# Mutating an antibody Fv against a DUF3368 domain-containing protein

Target, a DUF3368 domain-containing protein from Acidobacteriota: MTVVADSSPLIILAKLGCFDLLNKLYPHLYISAEVHREVVIAGAGLPGASEVAKSQWIEVKHLLHPGDLPAVQQKFGLGVGELSTILLGKELKADAVLLDDYHARKLAKEENLRVRGSIGLLEAFYRRGYLSDLRGVFQQLISHNVYIDRRLLNRRLLALGITPL

Starting Fv, with heavy (H:) and light (L:) chains each numbered sequentially: VH: QVQLQQSGAEVKKPGSSVKVSCKASGGSINSGGISWVRQAPGQGLEWMGGIIPVYDATNYAQKFQGRVTITADESTSTAYMELSSLRSEDTAVYYCAQRPFVRPAPFYWGKGTLVTVSS VL: SYVLTQPPSASGTPGQRVAISCSGSNSNIGSYPVHWYQQLPGAAPKLLIYSNDERASGVPDRFSGSNSGTSASLAISRLQSEDEADYYCAAWDYSLNAWVFGGGTKVTVL

Co-folded model of the target and the binder:
């Protein structure tokens, strides 16, 4: 199973104390060199940096031609981390890419990549029994990130038979 | 094997435009990026820009920004390069080259199209 | 002028080793792999070496590439008459967002 992750899911799971659960779901994970630089180098001392750096189950991969990034970035206006994740996913014929940005997720789907976001990952942890308190984790997610739509989280909780926020 | 068929030689006057075609056969134009590279007589290679047809995403060298337009037509498996406001310094052989996504550099090259700009 | 610097010419007798240097900067060779193209007289460029040291299909093992820091080198061992051509180094440059080439080296077999 080949899975490529963007920075955002890694950072969010680290903030929530759920980073190690990602290894239970995916025994091996790829990140681009660009994502590694964002999280580990540029993000030194921030959530995700040490978790990614010490994770032997996360493999850093370089794009065959990083020059594709400027053309795709100019066309779509997305971040380097998101675009490198999509391009690496296509190079590796990935089974899934982990992306949170709406426009990045849309592009990946148009390119026939399966997409999973941080919310979907947390739901997968809950369904697998790795995470017992999904509502509590969603509450923590809102407290760390003011841009997450509470209505979206409540729809997910209700679909699982869990009390809304 | 991918083969790139370019349009024939052209003679143009200063101030006019030229549009060179590059048709892929034995493969799809969507299988990688297309670059345009020119070579003036007795000179080296100069990258002008490129397109990733599957994304319709272009990137132009600064020197040619505003004068060059690169397009692709997926239905005919053909890329185009149009250079406007021609000057004598634009006299060159114009190559198209494809870099398949599985390759780190341009691998398939057209035979080139001579464009001569003279009054 | 060319972004990557190559000697304009190099020569050797059959059987000799010829090396062609390519000098760049941190924004190109210091950050990205070098590729080498051979251009025979009257022909389009042909990929010879990619990713610093990988030979393209059908390229004899007497062609080799190497790199260190912001410089690269193409070596031709056991030089043969059919090696007489122009040789170009190429790399991506992140500050220009462009492919950049050397000015080319004309190899003459004496």
């Amino acid at each position: 199973m080949t899975v490529v992750a963007d920075s955002s899911p890694l950072i969010i799971l680290a903030k929530l104390g759920c980073f190690d659960l990602l290894n239970k779901l995916y025994p091996h994970l790829y990140i681009s060199a660009e994502v590694h630089r964002e999280v580990v180098i540029a993000g030194a001392g921030l959530p995700g940096a040490s978790e990614v750096a010490k994770s032997q189950w996360i493999e850093v991969k370089h794009l065959l031609h990083p020059g594709d990034l400027p053309a795709v970035q100019q066309k779509f206006g997305l971040g380097v981390g998101e675009l490198s994740t999509i391009l690496l996913g296509k190079e590796l014929k990935a089974d899934a890419v982990l992306l949170d940005d709406y426009h990045a997720r849309k592009l990946a789907k148009e390119e026939n990549l399966r997409v999973r976001g941080s919310i979907g990952l947390l739901e997968a942890f809950y369904r697998r029994g790795y995470l017992s308190d999904l509502r509590g984790v969603f509450q923590q997610l809102i407290s760390h990130n003011v841009y997450i739509d509470r209505r979206l989280l409540n729809r997910r909780l209700l679909a699982l038979g869990i009390t809304p926020l | 094997q991918v083969q790139l068929q370019q349009s024939g030689a052209e003679v143009k006057k200063p101030g006019s435009s030229v549009k060179v075609s590059c048709k892929a056969s034995g493969g799809s134009i969507n299988s990688g990026g297309i670059s345009w590279v020119r070579q003036a007589p007795g000179q080296g290679l100069e990258w002008m820009g490129g397109i990733i047809p599957v994304y319709d995403a272009t990137n132009y060298a600064q020197k040619f920004q505003g004068r060059v337009t690169i397009t692709a037509d997926e239905s005919t498996s053909t890329a185009y390069m149009e250079l406007s406001s021609l000057r004598s310094e634009d006299t060159a052989v114009y190559y198209c080259a494809q870099r398949p996504f599985v390759r780190p550099a341009p691998f398939y090259w057209g035979k080139g199209t001579l464009v001569t700009v003279s009054s | 002028s060319y972004v990557l610097t190559q000697p304009p010419s190099a020569s050797g007798t059959p059987g000799q080793r010829v090396a062609i240097s390519c000098s760049g900067s941190n924004s190109n060779i210091g950050s990205y792999p070098v590729h080498w193209y051979q251009q025979l007289p009257g022909a389009a460029p042909k990929l010879l070496i990619y990713s610093n040291d990988e030979r393209a299909s059908g390229v004899p093992d007497r062609f080799s590439g190497s790199n260190s820091g912001t410089s690269a080198s193409l070596a031709i061992s056991r030089l043969q008459s059919e090696d007489e051509a122009d040789y170009y180094c190429a790399a991506w440059d992140y500050s220009l967002n462009a492919w950049v080439f050397g000015g080319g080296t004309k190899v003459t077999v004496l």

Nothing here is measured in the lab; every structure and every effect comes from computational prediction.

## H:p.Arg103Gly

The predicted consequence of H:p.Arg103Gly is weakened binding. H:Arg103, in CDR-H3, only grazes Leu64 (unprefixed residues are the target's), yet the mutant has no reliable pose. So light a contact hardly explains that, though glycine may loosen the loop. The starting design remains the template.

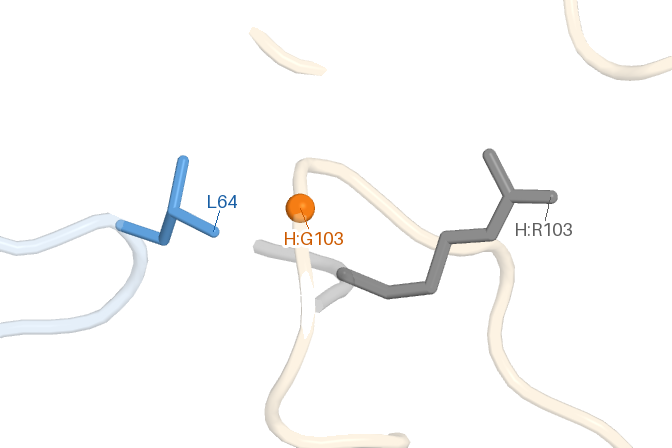
H:p.Arg103Gly laid onto the template's pose near Leu64, with the old side chain gray, the new one orange and the target blue. Throughout, dashed lines are the polar contacts of just the one model drawn; only those that persist from model to model count as bonds in the text.

## L:p.Pro33Tyr

Predicted affinity improves after L:p.Pro33Tyr. The CDR-L1 proline makes no lasting contact, whereas tyrosine packs against His62 and Leu64 and hydrogen-bonds to the His62 backbone. Its length and hydroxyl seem to suit this target loop. Elsewhere, L:Trp99 leaves His65, but H:Asn59 gains a hydrogen bond to the Gly67 backbone and H:Arg103 reaches Leu92. This mutant becomes the template.

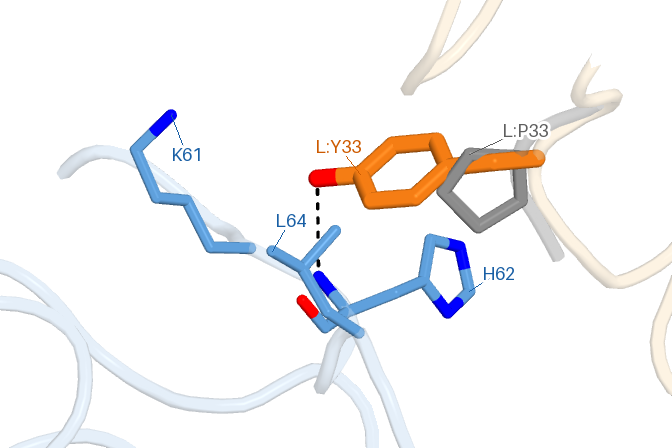
L:p.Pro33Tyr beside Lys61, His62 and Leu64, with the earlier binder laid onto the mutant's pose.

## H:p.Phe101Leu and H:p.Arg103Gly

With H:p.Phe101Leu and H:p.Arg103Gly, affinity will probably decrease. In CDR-H3, H:Phe101 rests against Lys90, while leucine merely brushes Glu91. H:Arg103 is now well engaged despite the like charge of nearby Lys61: it salt-bridges Glu91, hydrogen-bonds to the His62 backbone and packs against Leu64, Glu91 and Leu92. Glycine keeps only a main-chain hydrogen bond with Glu91. Either loss could matter, and neither mutation is kept.

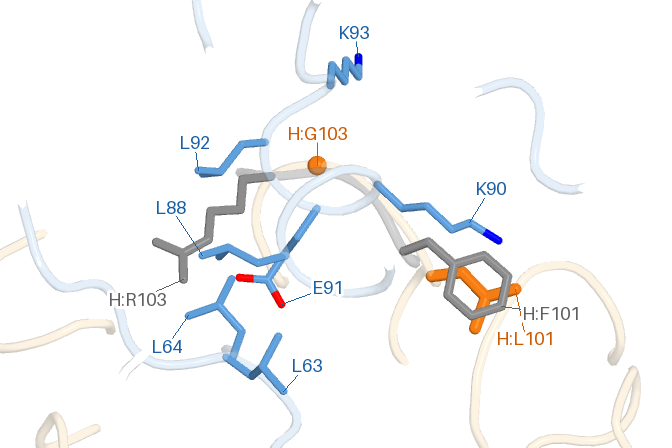
H:p.Phe101Leu and H:p.Arg103Gly with Leu64, Lys90, Glu91 and Leu92.

## H:p.Arg103Asn and L:p.Tyr33His

The expected consequence of H:p.Arg103Asn with L:p.Tyr33His is weaker binding. Short, neutral asparagine gives up the Glu91 salt bridge and just skims His65, while histidine loses the tyrosine's hold on His62 and Leu64. A salt bridge gained between H:Asp56 and Lys75 apparently cannot compensate, so the template stands.

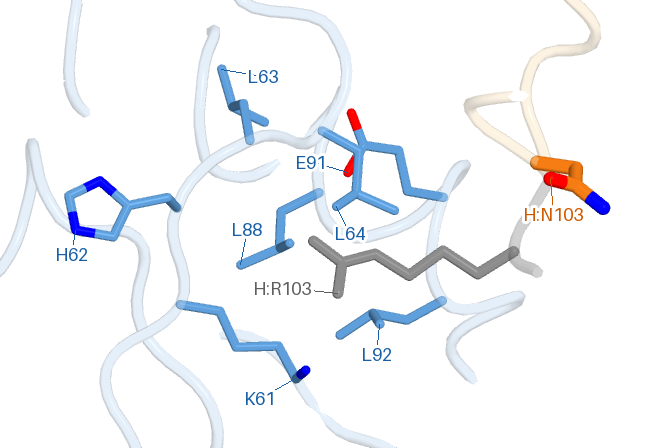
H:p.Arg103Asn among His62, Leu64, Glu91 and Leu92.

## H:p.Arg103Gly with L:Tyr33 in place

Modelled affinity is reduced after H:p.Arg103Gly alone. Again only the main-chain bond with Glu91 survives. Removing this side chain is thus costly by itself, which suggests that its salt bridge and packing outweigh any repulsion from Lys61. The arginine stays.

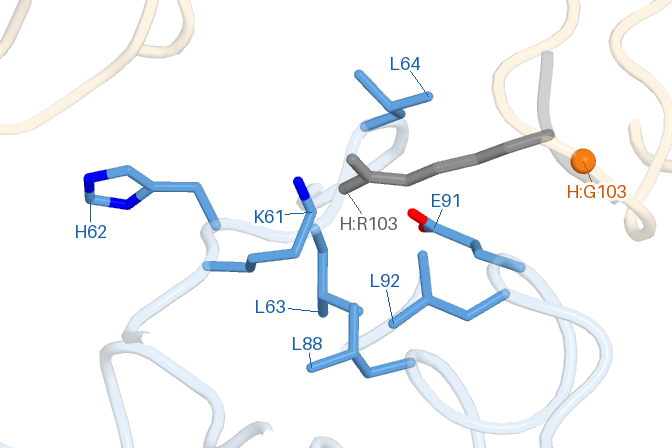
H:p.Arg103Gly with Lys61, His62, Leu64, Glu91 and Leu92.

## H:p.Ile52Phe and H:p.Phe101Tyr

Given H:p.Ile52Phe and H:p.Phe101Tyr, affinity will probably fall sharply. In the template, H:Ile52 of CDR-H2 lies against Asp68 and H:Phe101 against Lys90; the mutant cannot be placed with confidence. Both replacements add bulk, so crowding is plausible, but I cannot say at which site. Both are dropped.

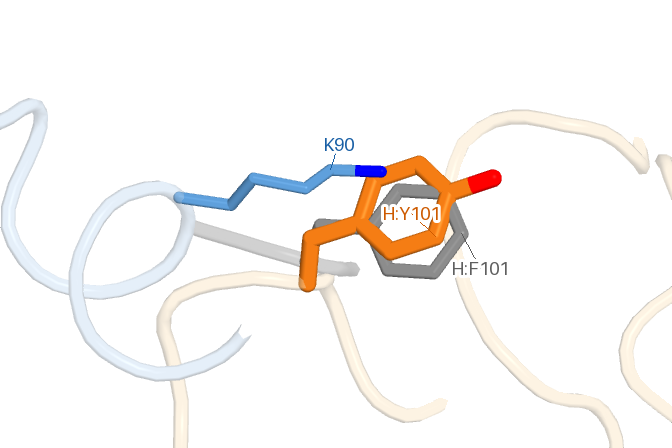
H:p.Phe101Tyr near Lys90, laid onto the template's pose.

## H:p.Phe107Gln

The computed consequence of H:p.Phe107Gln is much weaker binding. This CDR-H3 phenylalanine packs against His65, and glutamine finds no steady partner. Hydrogen bonds from H:Tyr55 to Glu111 and from H:Asn59 to Gly67 also disappear, so the ring may help seat the whole Fv. The phenylalanine is retained.

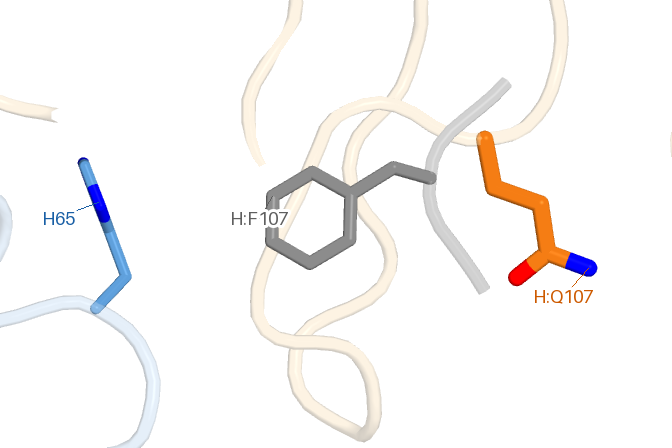
H:p.Phe107Gln next to His65.

## H:p.Thr58Ile and H:p.Arg99Gly

Predicted affinity is greatly reduced after H:p.Thr58Ile and H:p.Arg99Gly, and no dependable pose emerges. H:Thr58, in CDR-H2, has only a glancing contact with Ala71, whereas H:Arg99, in CDR-H3, packs against His65 and salt-bridges Asp68. I suspect the lost charge pair, although the mutations are not tested separately. The template is unchanged.

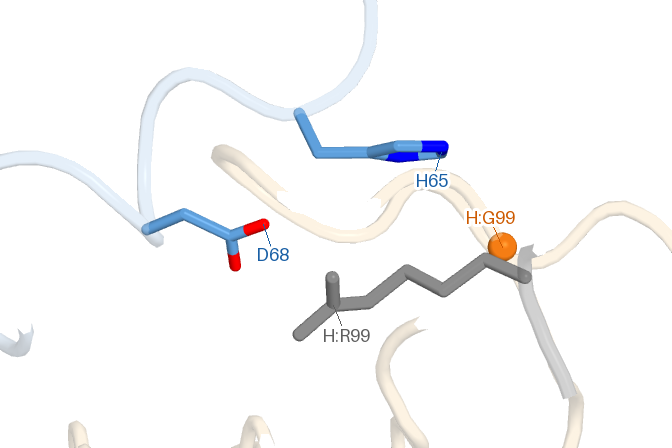
H:p.Arg99Gly near His65 and Asp68, laid onto the template's pose.

## H:p.Tyr55Arg and H:p.Arg103Trp

With H:p.Tyr55Arg and H:p.Arg103Trp, affinity will probably decrease steeply. H:Tyr55 of CDR-H2 sets its ring against Val72, Phe76 and Glu111 and hydrogen-bonds to Lys90 and Glu111. Arginine would bring positive charge to a partly hydrophobic patch beside a lysine, and tryptophan at H:103 cannot form the Glu91 salt bridge. Either might explain the mutant's uncertain placement, and both are discarded.

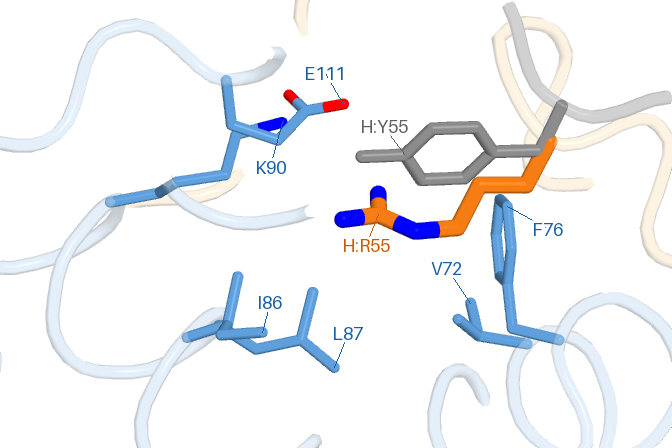
H:p.Tyr55Arg laid onto the template's pose among Val72, Phe76, Lys90 and Glu111.

## L:p.Tyr32Phe and L:p.Trp92Asp

The predicted consequence of L:p.Tyr32Phe with L:p.Trp92Asp is greatly weakened binding, without a trustworthy pose. L:Tyr32, in CDR-L1, contacts His62, Leu63 and Pro66 and hydrogen-bonds to the Leu63 and Leu64 backbone, which phenylalanine's side chain cannot do. L:Trp92, in CDR-L3, covers Pro66 and Gly67, a surface that presumably suits a broad ring better than a small carboxylate. Their effects cannot be separated, and neither is carried forward.

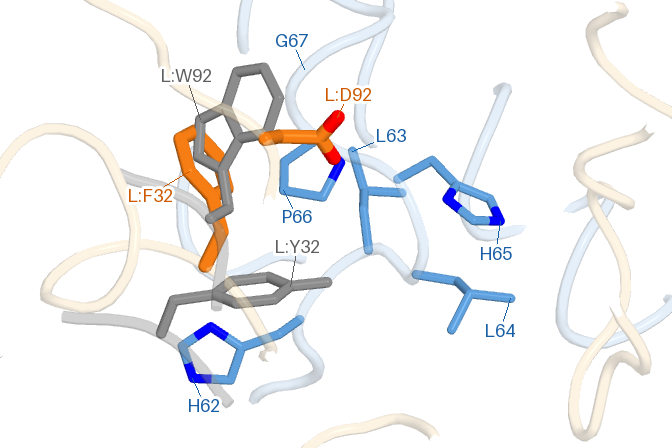
L:p.Tyr32Phe and L:p.Trp92Asp along the target stretch from His62 to Gly67.

## H:p.Phe101Leu

Computed affinity drops heavily after H:p.Phe101Leu alone. The ring that rests on Lys90 is gone, and the mutant settles into no convincing pose. That single contact does not readily explain so large a fall, especially as the same mutation fares less badly alongside H:p.Arg103Gly. The template keeps H:Phe101.

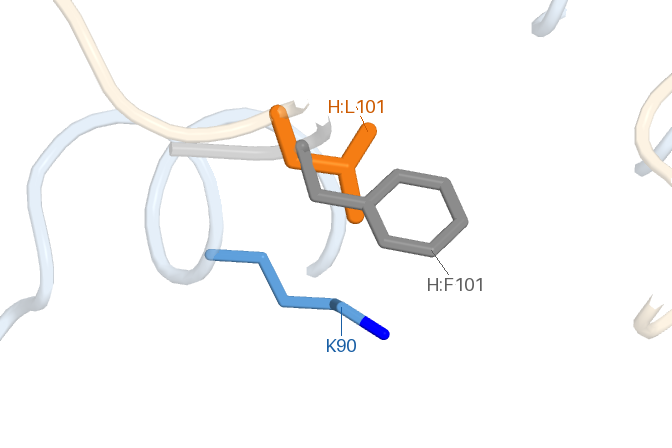
H:p.Phe101Leu beside Lys90.

## H:p.Val54Arg and L:p.Trp99Val

Given H:p.Val54Arg and L:p.Trp99Val, affinity will probably increase. H:Val54, in CDR-H2, has no stable contact, but arginine reaches Glu111, packing against it and forming a salt bridge despite nearby Lys90. In CDR-L3, valine gives up the tryptophan's contact with Pro66. H:Asp56 also engages Lys75, while L:Tyr32 lets go of His62 and Leu63. The Glu111 charge pair is an attractive explanation, but it is not isolated. Both mutations enter the template.

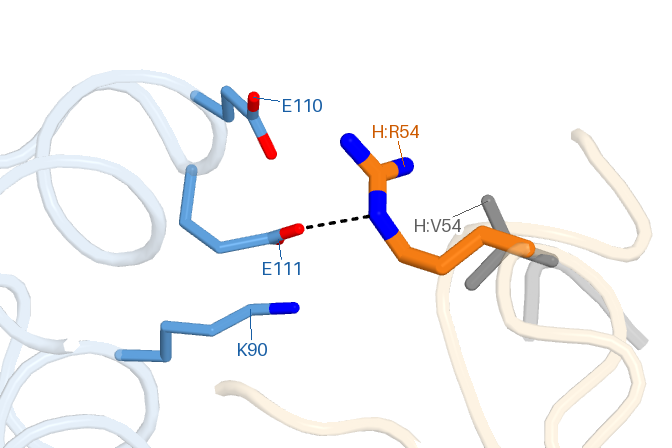
H:p.Val54Arg with Lys90, Glu110 and Glu111.

## H:p.Phe101Leu and L:p.Tyr33Thr

The expected consequence of H:p.Phe101Leu with L:p.Tyr33Thr is stronger binding. H:Leu101 trades packing on Lys90 for a main-chain hydrogen bond with Glu91. L:Thr33 keeps the His62 contact but loses the tyrosine's contacts with Leu63 and Leu64. Since the leucine alone is very costly in the previous template, its effect appears to depend on context; perhaps the smaller side chains let the loops settle differently. The contacts do not fully explain the gain. This mutant becomes the template.

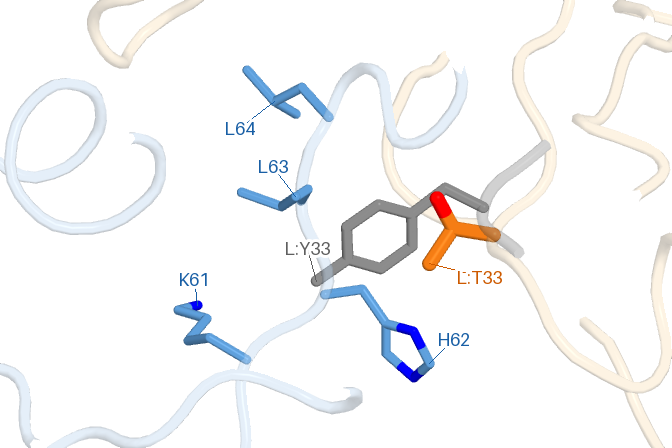
L:p.Tyr33Thr beside Lys61, His62, Leu63 and Leu64.

## H:p.Arg103Gly and L:p.Val99Trp

Predicted affinity is reduced after H:p.Arg103Gly and L:p.Val99Trp. Tryptophan regains Pro66, and glycine makes main-chain hydrogen bonds with Lys90 and Glu91, but the Glu91 salt bridge, the His62 hydrogen bond and the Leu64 packing vanish. This fits the earlier glycine mutants, though the tryptophan may contribute. The template stands.

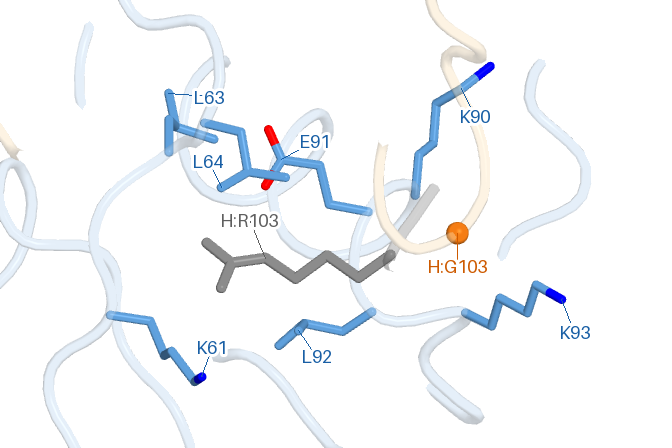
H:p.Arg103Gly with Lys61, Leu64, Lys90 and Glu91.

## What the predictions favor

The best design carries H:p.Val54Arg, H:p.Phe101Leu, L:p.Pro33Thr and L:p.Trp99Val. Its interface is confidently modelled, and it is predicted to bind far better than the starting Fv.

Final sequence: VH: QVQLQQSGAEVKKPGSSVKVSCKASGGSINSGGISWVRQAPGQGLEWMGGIIPRYDATNYAQKFQGRVTITADESTSTAYMELSSLRSEDTAVYYCAQRPLVRPAPFYWGKGTLVTVSS VL: SYVLTQPPSASGTPGQRVAISCSGSNSNIGSYTVHWYQQLPGAAPKLLIYSNDERASGVPDRFSGSNSGTSASLAISRLQSEDEADYYCAAWDYSLNAVVFGGGTKVTVL

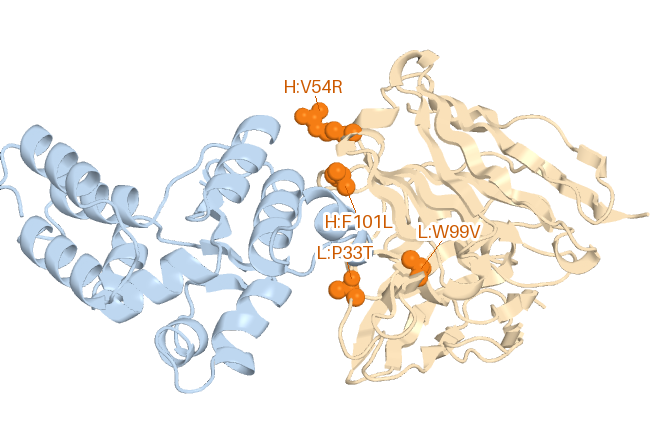
The final complex, with the target pale blue, the binder pale orange and the side chains that differ from the start as orange spheres.

The predictions favor long, positive side chains facing the target's helical carboxylates: H:Arg54 at Glu111, H:Arg99 at Asp68 and H:Arg103 at Glu91. They also favor aromatic rings, with H:Phe107 on His65, H:Tyr55 on Val72 and Phe76, and L:Tyr32 and L:Trp92 around Pro66. The evidence is most direct for H:Arg103 and H:Phe107, each changed on its own; the rest comes from paired mutations.

The His62 to Leu64 loop offers packing and backbone hydrogen bonds, and both tyrosine and threonine at L:33 reach it in improved designs. H:101 needs more caution, since leucine is favored only alongside L:Thr33, H:Arg54 and L:Val99. The models argue against replacing H:Arg103, swapping the contacting rings at H:55, H:107 or L:92 for polar or charged side chains, and adding bulk at H:52 and H:101 together.